# Editing a minibinder against a bacterial HTH arsR-type domain-containing protein

Target sequence: MNYEKLALILKALADSKRLKIVDILSCGTMCACDILEHFDFTQPTLSHHMKVLEKAGIVCVTKNGLWHYYALTETFVEEFNGSMQQLFSSESSCICHETSQCSPKGKTEANANG

Starting binder sequence: GIYAEFERFVNQHPEVARRLRELKNASPFQRSDAFEELLEAVAARVKDQPEAYPYVEILDDIYDEVEAAQ

Predicted starting complex, target first:
């Protein structure tokens, strides 16, 4: 678990406007103009939010002619979901070395049969 | 240069100066909202002045500095 990288990602997502941007981009690549139609703020504010998301590895920018296009980084969703599952898992990789309270194997968790 | 121009701009606009102080005093949880309000206050005062666009970049640098200091 890379706690420092996960914390950077969580800080980047801890803003309602940035969560909405990520939600919009889950539908596919979009340009700044189309993204701005969902918000009351202006392009400088969008640019700031995109820099925060880009530094955290959540979005990437591609240039096509005069237009900048934004998309979710290809691996972000899988890596983030995996990290959250590991963080909240009561199973392997628990850091509570001395207490041995880290294994839920007995009473509660069978694998999902589905 | 551009930082000197930005400093004069801040001094001429008390609301911008107030929001900048609020950003520097904001808790980590409130910092994003405080910065957005500062950006919008600056943008509202420069939207017809393209040469003022670098002020937004200076503000982004300030934001990064505040985040990194913690």
């Amino acid at each position: 678990m890379n706690y420092e990288k996960l914390a950077l990602i969580l800080k980047a997502l801890a803003d309602s406007k940035r969560l909405k941007i990520v939600d919009i981009l889950s539908c596919g690549t979009m340009c700044a103009c189309d993204i701005l139609e969902h918000f009351d703020f202006t392009q400088p504010t969008l640019s700031h939010h995109m820099k925060v998301l880009e530094k955290a590895g959540i979005v990437c920018v591609t240039k096509n002619g005069l237009w900048h296009y934004y998309a979710l980084t290809e691996t972000f969703v899988e890596e983030f979901n995996g990290s959250m599952q590991q963080l909240f898992s009561s199973e392997s990789s628990c850091i509570c070395h001395e207490t041995s309270q880290c294994s839920p194997k007995g009473k509660t968790e069978a694998n999902a049969n589905g | 240069g551009i930082y000197a121009e930005f400093e004069r701009f801040v001094n001429q606009h008390p609301e911008v100066a107030r929001r900048l102080r609020e950003l520097k005093n904001a808790s980590p949880f409130q910092r994003s909202d405080a910065f957005e309000e500062l950006l919008e206050a600056v943008a509202a005062r420069v939207k017809d002045q393209p040469e003022a666009y670098p002020y937004v970049e200076i503000l982004d640098d300030i934001y990064d500095e505040v985040e990194a200091a913690q």

All structures and binding changes described here are computational predictions, and none is a measurement.

## E36S and Y63I

According to the structural model, E36S together with Y63I decreases binding to the target. In the starting design, which is the first baseline, binder E36 on helix 3 forms a salt bridge with target K17 and rests against target T45. Binder Y63 on helix 4 lies against target H48. The mutant cannot be placed reliably on the target. Losing either the charge or the aromatic ring could be responsible, and neither edit is kept.

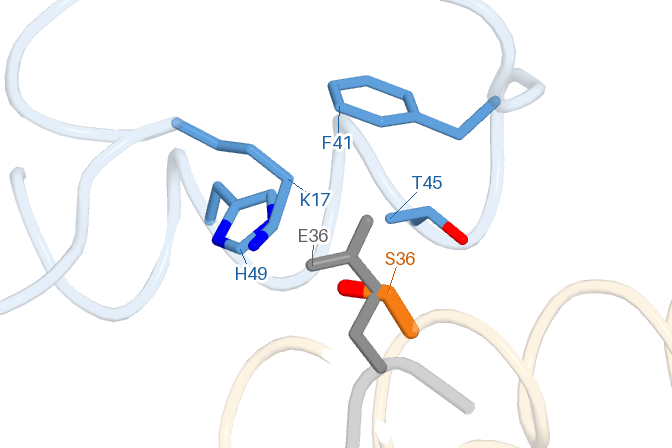
E36S near target K17, F41, T45 and H49, with the old side chain in gray, the new one in orange and target residues in blue. Only one of the repeated predictions is pictured each time, with dashes for its possible hydrogen bonds; the text goes by what most predictions agree on, which may be fewer bonds.

## F35S and E40S

With F35S and E40S, the predicted hold of the binder on the target loosens sharply. Both positions lie on helix 3. Binder F35 packs against target H48, while binder E40 contacts target F41 and hydrogen-bonds to target T42, including its backbone, and T45. The mutant has no dependable bound structure. Serine offers neither the surface of phenylalanine nor the reach and charge of glutamate, so either edit may contribute.

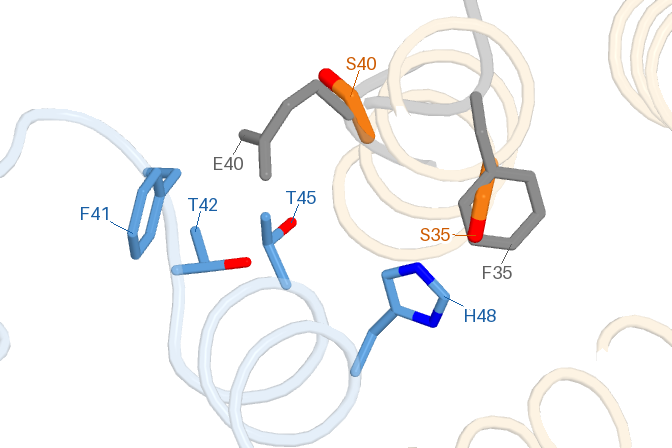
E40S and F35S beside target F41, T42, T45 and H48.

## V56I

With V56I, the computed affinity of the binder for the target rises. The valine, on binder helix 4, only grazes target P44, whereas isoleucine settles against it. The proline ring is a nonpolar surface, and the extra carbon probably closes a small gap beside it. This mutant becomes the baseline.

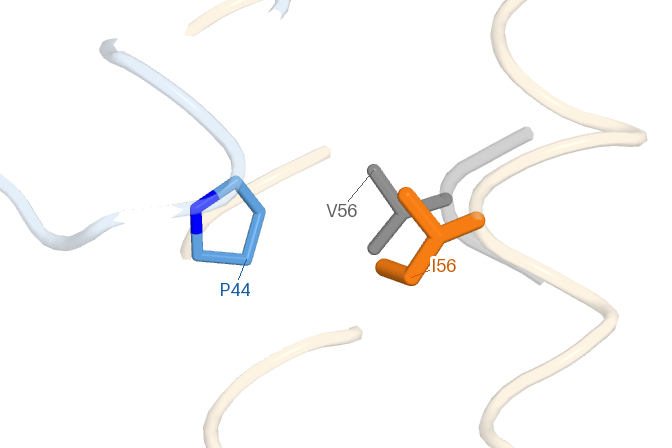
V56I next to target P44.

## E40D

E40D in the binder greatly weakens predicted binding. The baseline glutamate packs against target F41 and T42 and hydrogen-bonds to T42 and T45, but with aspartate no trustworthy arrangement of the complex emerges. Because the charge is conserved, the result suggests that side-chain length matters here. E40 stays.

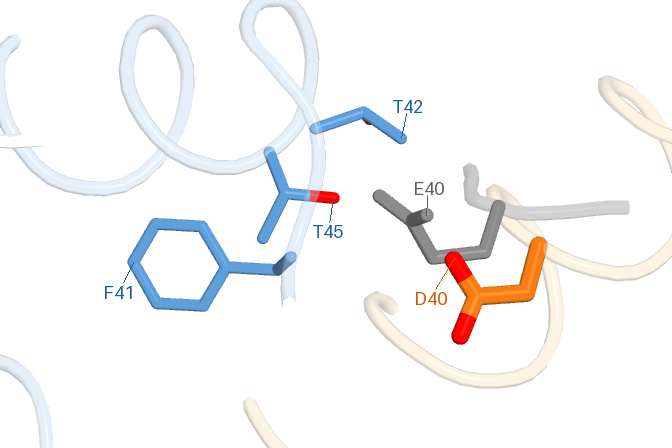
E40D with target F41, T42 and T45.

## L39Y

Modelled binding deteriorates after L39Y. On binder helix 3, tyrosine preserves the leucine's packing against target T45 and H48 and adds a hydrogen bond to H48. Binder E36, A43 and Y63 also gain contact with target F41, P44 and V52, respectively. However, binder F35 loses its contact with target H48, and binder S32 its hydrogen bond to target R18. The larger ring may disturb the fit of its neighbours by more than the new contacts repay, and leucine is retained.

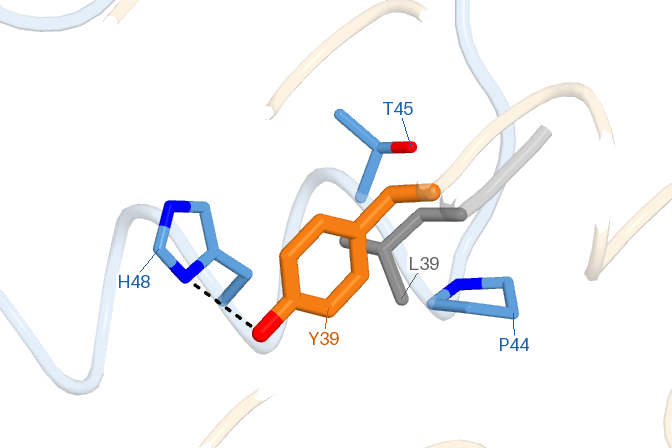
L39Y among target P44, T45 and H48.

## F29L and S32D

The structural model indicates that F29L with S32D, both on helix 3, reduces binding. Binder position 29 has no lasting contact with the target before or after the edit. Binder S32 hydrogen-bonds to target D15 and R18, and aspartate trades these interactions for a salt bridge with R18 while still lying against D15. Repulsion between the neighbouring acids is a plausible cost, although an indirect effect of F29L cannot be excluded. The baseline stands.

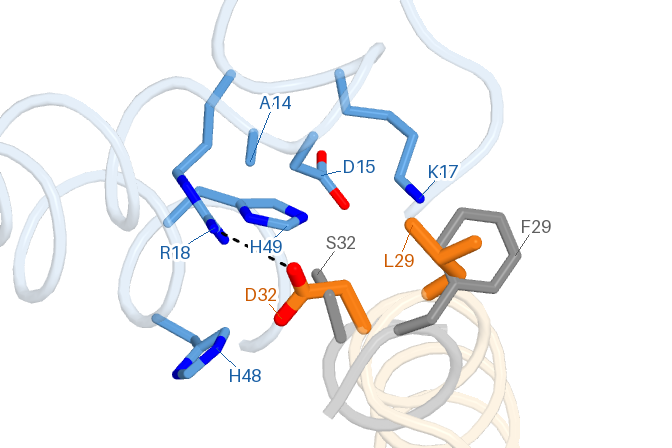
S32D and F29L, with target D15, K17 and R18 among the residues drawn.

## E36D and D60E

With E36D and D60E, the binder's modelled hold on the target tightens markedly. Binder D36 keeps the salt bridge to target K17 and the contact with T45, and adds a hydrogen bond to target H49. On helix 4, binder E60 keeps the salt bridge to target K51, now packs against K51 and H48, and hydrogen-bonds to H48. Each acid seems to have a length better matched to its surroundings, though their contributions cannot be separated.

Elsewhere, binder A43, Q49 and Y53 come to rest on target P44. The interactions of binder S32 with target R18, binder Y63 with target H48 and binder D64 with target K55 lapse. Both edits enter the baseline.

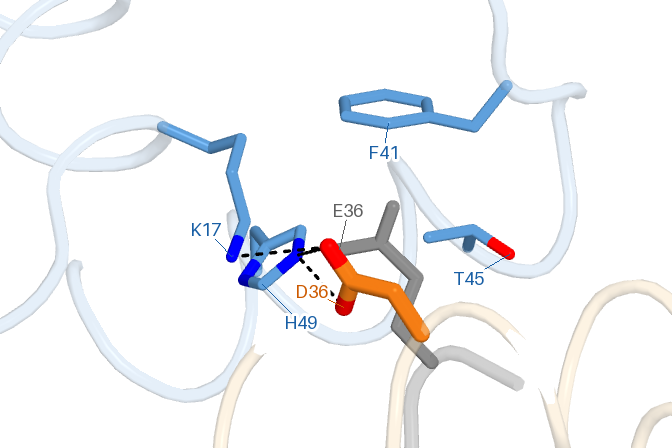
E36D with target K17, F41, T45 and H49.

## S32N and D36Q

With S32N and D36Q, predicted affinity falls. Binder N32 preserves the hydrogen bond to target D15 and packs against that residue. Binder Q36 touches target F41 and T45 but gives up the salt bridge to K17 and the hydrogen bond to H49. Binder Q49 and Y53 also leave target P44, while binder Y63 returns to target H48. Neutralizing position 36 is the likelier cause, but it is not isolated. Neither edit is adopted.

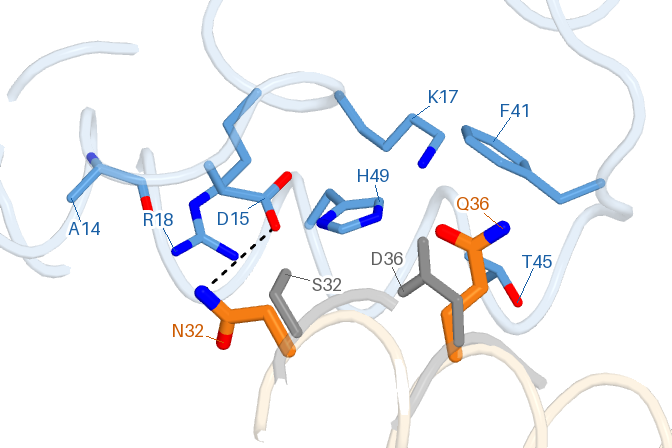
D36Q and S32N, with target D15, K17, F41, T45 and H49 among the residues shown.

## E40D and E60V

The combination of E40D and E60V is predicted to weaken binding substantially. Here binder D40 reproduces the glutamate's contacts with target F41, T42 and T45, so aspartate can reach these partners. Binder V60, short and uncharged, loses the interactions with target H48 and K51, and binder Q49 and Y53 again leave target P44. The loss at position 60 is the more visible one, but E40D was unfavorable alone and may share the cost. Both glutamates remain.

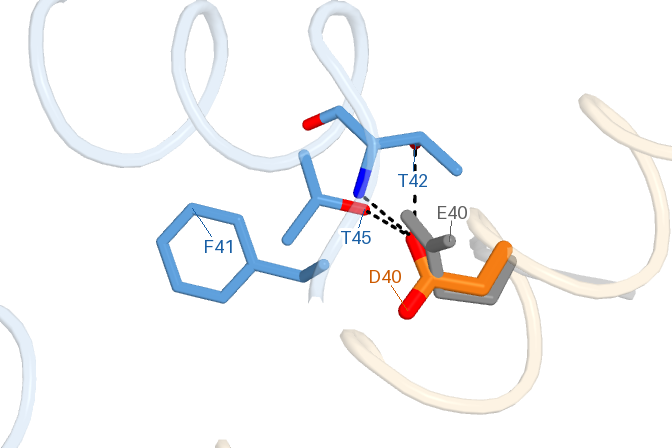
E40D beside target F41, T42 and T45.

## D36K

Computed binding deteriorates severely after D36K. The baseline aspartate pairs with target K17, packs against target T45 and hydrogen-bonds to target H49. The mutant yields no reliable complex. Lysine would bring a positive charge toward K17, which supports the inference that this position needs an acid. D36 is kept.

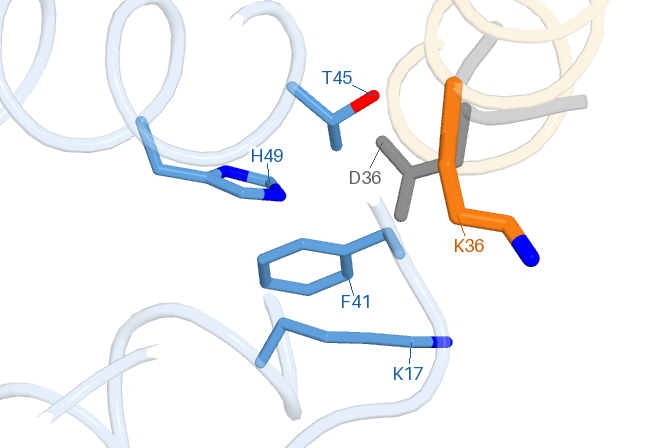
D36K near target K17, F41, T45 and H49.

## F35A and E40D

According to the structural model, F35A with E40D greatly decreases binding. Binder D40 again keeps the contacts of the glutamate, but binder A35 no longer reaches target H48. Binder L39 loses H48 as well and gains target P44, which binder Q49 and Y53 release. The phenylalanine may help organize the packing around H48, although the accompanying E40D prevents a firm attribution. The baseline is unchanged.

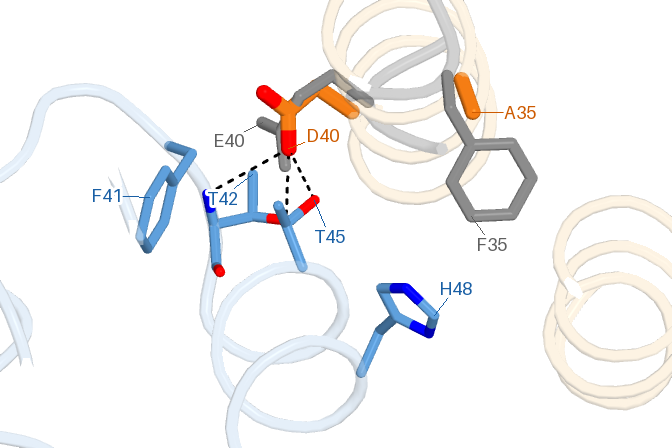
E40D and F35A with target F41, T42, T45 and H48.

## E60P

With E60P, the predicted hold on the target loosens. Proline makes none of the glutamate's contacts with target H48 and K51. Binder L39 gains target P44, while binder Q49 and Y53 lose it. Proline also lacks the backbone hydrogen used in helical bonding and may strain helix 4, but the missing side-chain interactions are a sufficient possible explanation. The edit is discarded.

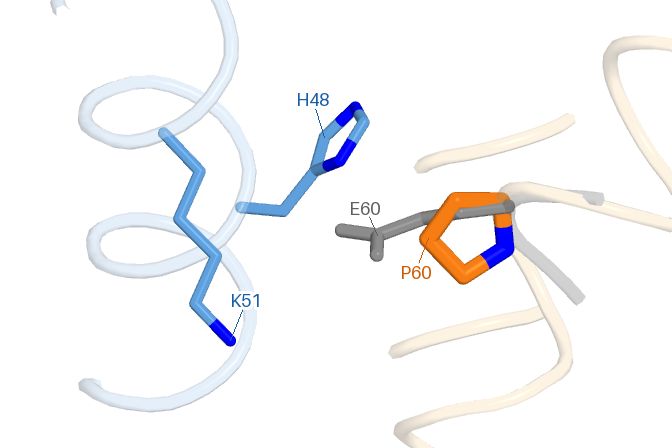
E60P beside target H48 and K51.

## S32V and E60R

With S32V and E60R, modelled affinity falls steeply. Binder V32 touches target D15 but has no hydroxyl with which to hydrogen-bond to it. Binder R60 still lies against target K51, now as a like charge, and loses the interactions with target H48. Binder Y63 regains H48, and binder Q49 and Y53 lose target P44. Charge reversal probably accounts for much of the decline, though both edits remove polar interactions. Neither is carried forward.

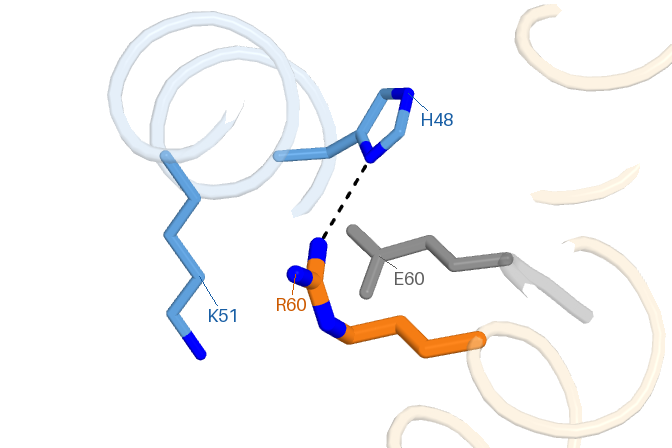
E60R facing target H48 and K51.

## E40K and E60N

E40K and E60N in the binder strongly weaken predicted binding. Binder K40 has no stable target contact, and binder N60 merely brushes target H48 and K51. The binder shifts on the target, so that its A43, Q49 and Y53 leave target P44 and its D64 pairs again with target K55. The two glutamates, on separate helices, appear to help fix the orientation of the binder, and both are retained.

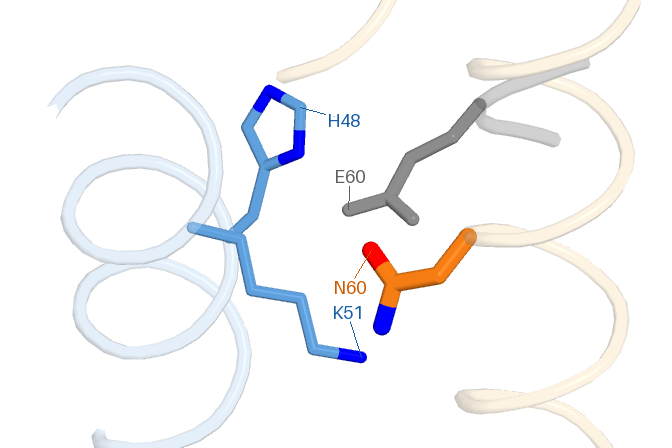
E60N near target H48 and K51.

## E40A

Predicted binding deteriorates sharply after E40A. Alanine loses the packing and hydrogen bonds that the glutamate makes around target F41, T42 and T45. Binder D36 also loses target T45, and binder A43 loses target P44. Since alanine suits a helix well, this single edit points to the E40 side chain as an anchor that also steadies nearby contacts. The baseline stays as it is.

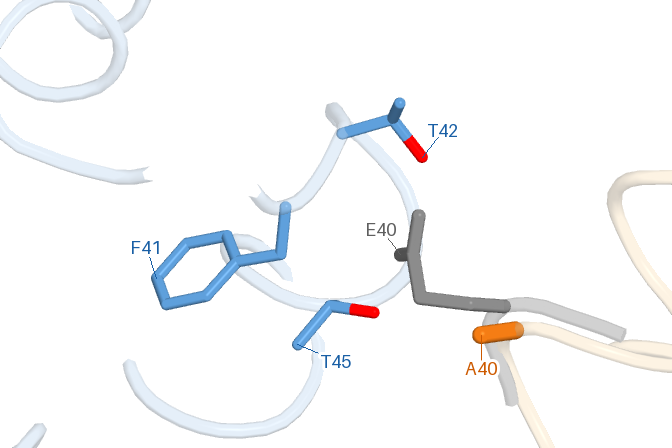
E40A with target F41, T42 and T45.

## Q49N and I56F

The structural model has Q49N with I56F increasing binding to the target. Binder position 49, in a loop, loses its contact with target P44, while binder F56 takes over the isoleucine's packing on that residue. Binder A43 and Y53 also release P44. Meanwhile, binder S32 recovers its hydrogen bond to target R18, binder Y63 packs on target H48, and binder D64 forms a salt bridge with target K51. An aromatic face commonly fits well against proline, which may explain the gain, but neither edit is tested alone. Both join the baseline.

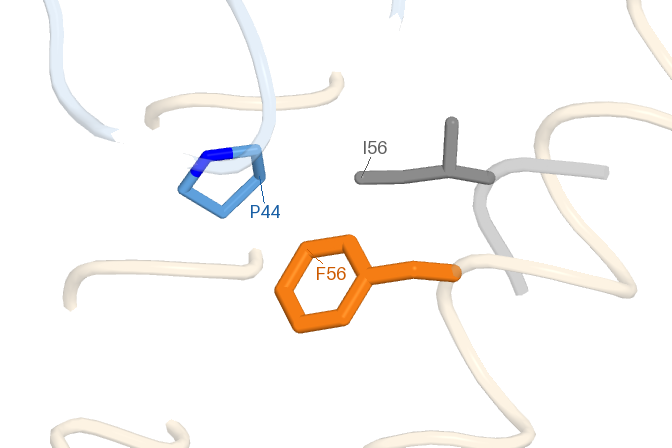
I56F against target P44.

## E60P

With E60P on this baseline, the computed hold of the binder on the target loosens. The glutamate's packing and hydrogen bond with target H48 and its salt bridge with target K51 disappear. Binder Y63 and D64 lose these same respective partners, and binder D36 now sits close to the like charge of target D15. E60 thus seems to support neighbouring contacts on helix 4, although backbone distortion by proline could also contribute. The glutamate is kept.

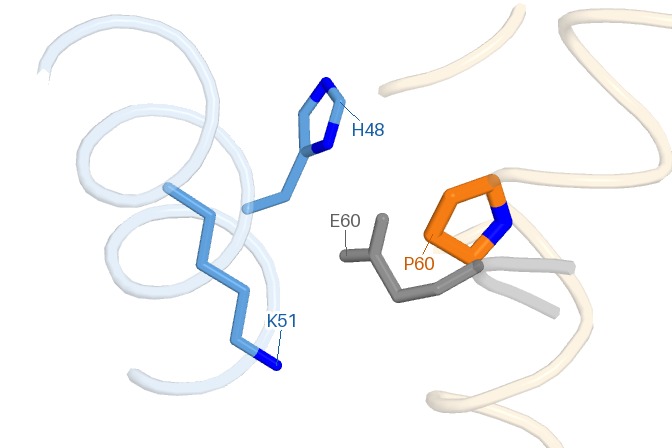
E60P with target H48 and K51.

## The resulting design

The best design carries E36D, Q49N, V56F and D60E relative to the start. It is predicted to bind far better than the starting design, and its interface is modelled with confidence.

Final binder sequence: GIYAEFERFVNQHPEVARRLRELKNASPFQRSDAFDELLEAVAARVKDNPEAYPYFEILEDIYDEVEAAQ

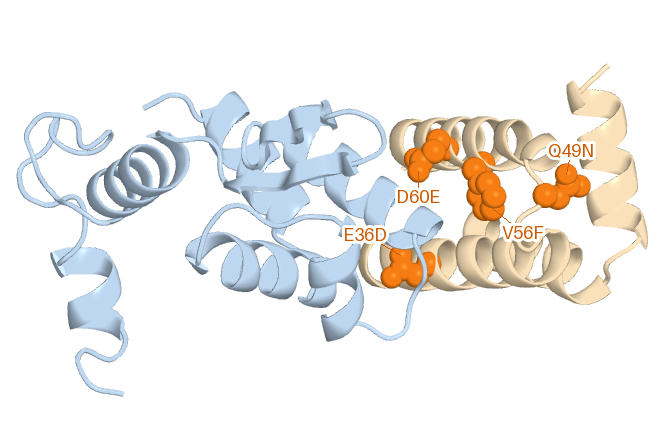
The whole final complex, with the target in pale blue, the binder in pale orange and the side chains that differ from the start as orange spheres.

## What the target wants from a binder

The predictions favor acidic side chains of particular lengths on binder helices 3 and 4. Position 40 calls for glutamate, which hydrogen-bonds to target T42 and T45, and even aspartate fares poorly there. Aspartate at 36 engages target K17 and H49, and glutamate at 60 engages target H48 and K51, a pairing whose benefit is seen only jointly. Binder D33 and D64 add salt bridges to target K17 and K51, but are never varied.

Nonpolar packing complements these charges. Binder F35, L39 and Y63 surround target H48, and target P44 favors a hydrophobic side chain larger than valine at binder position 56, with phenylalanine present in the best design alongside N49. Serine at binder position 32 suits target D15 and R18, although its replacements are tested only with other edits.

The predictions argue against neutral or positive residues at binder positions 36, 40 and 60, and against tyrosine at 39 despite its added hydrogen bond. On the weaker evidence of paired edits, they also discourage removing the aromatic rings at binder positions 35 and 63, or placing an acid at 32 beside target D15.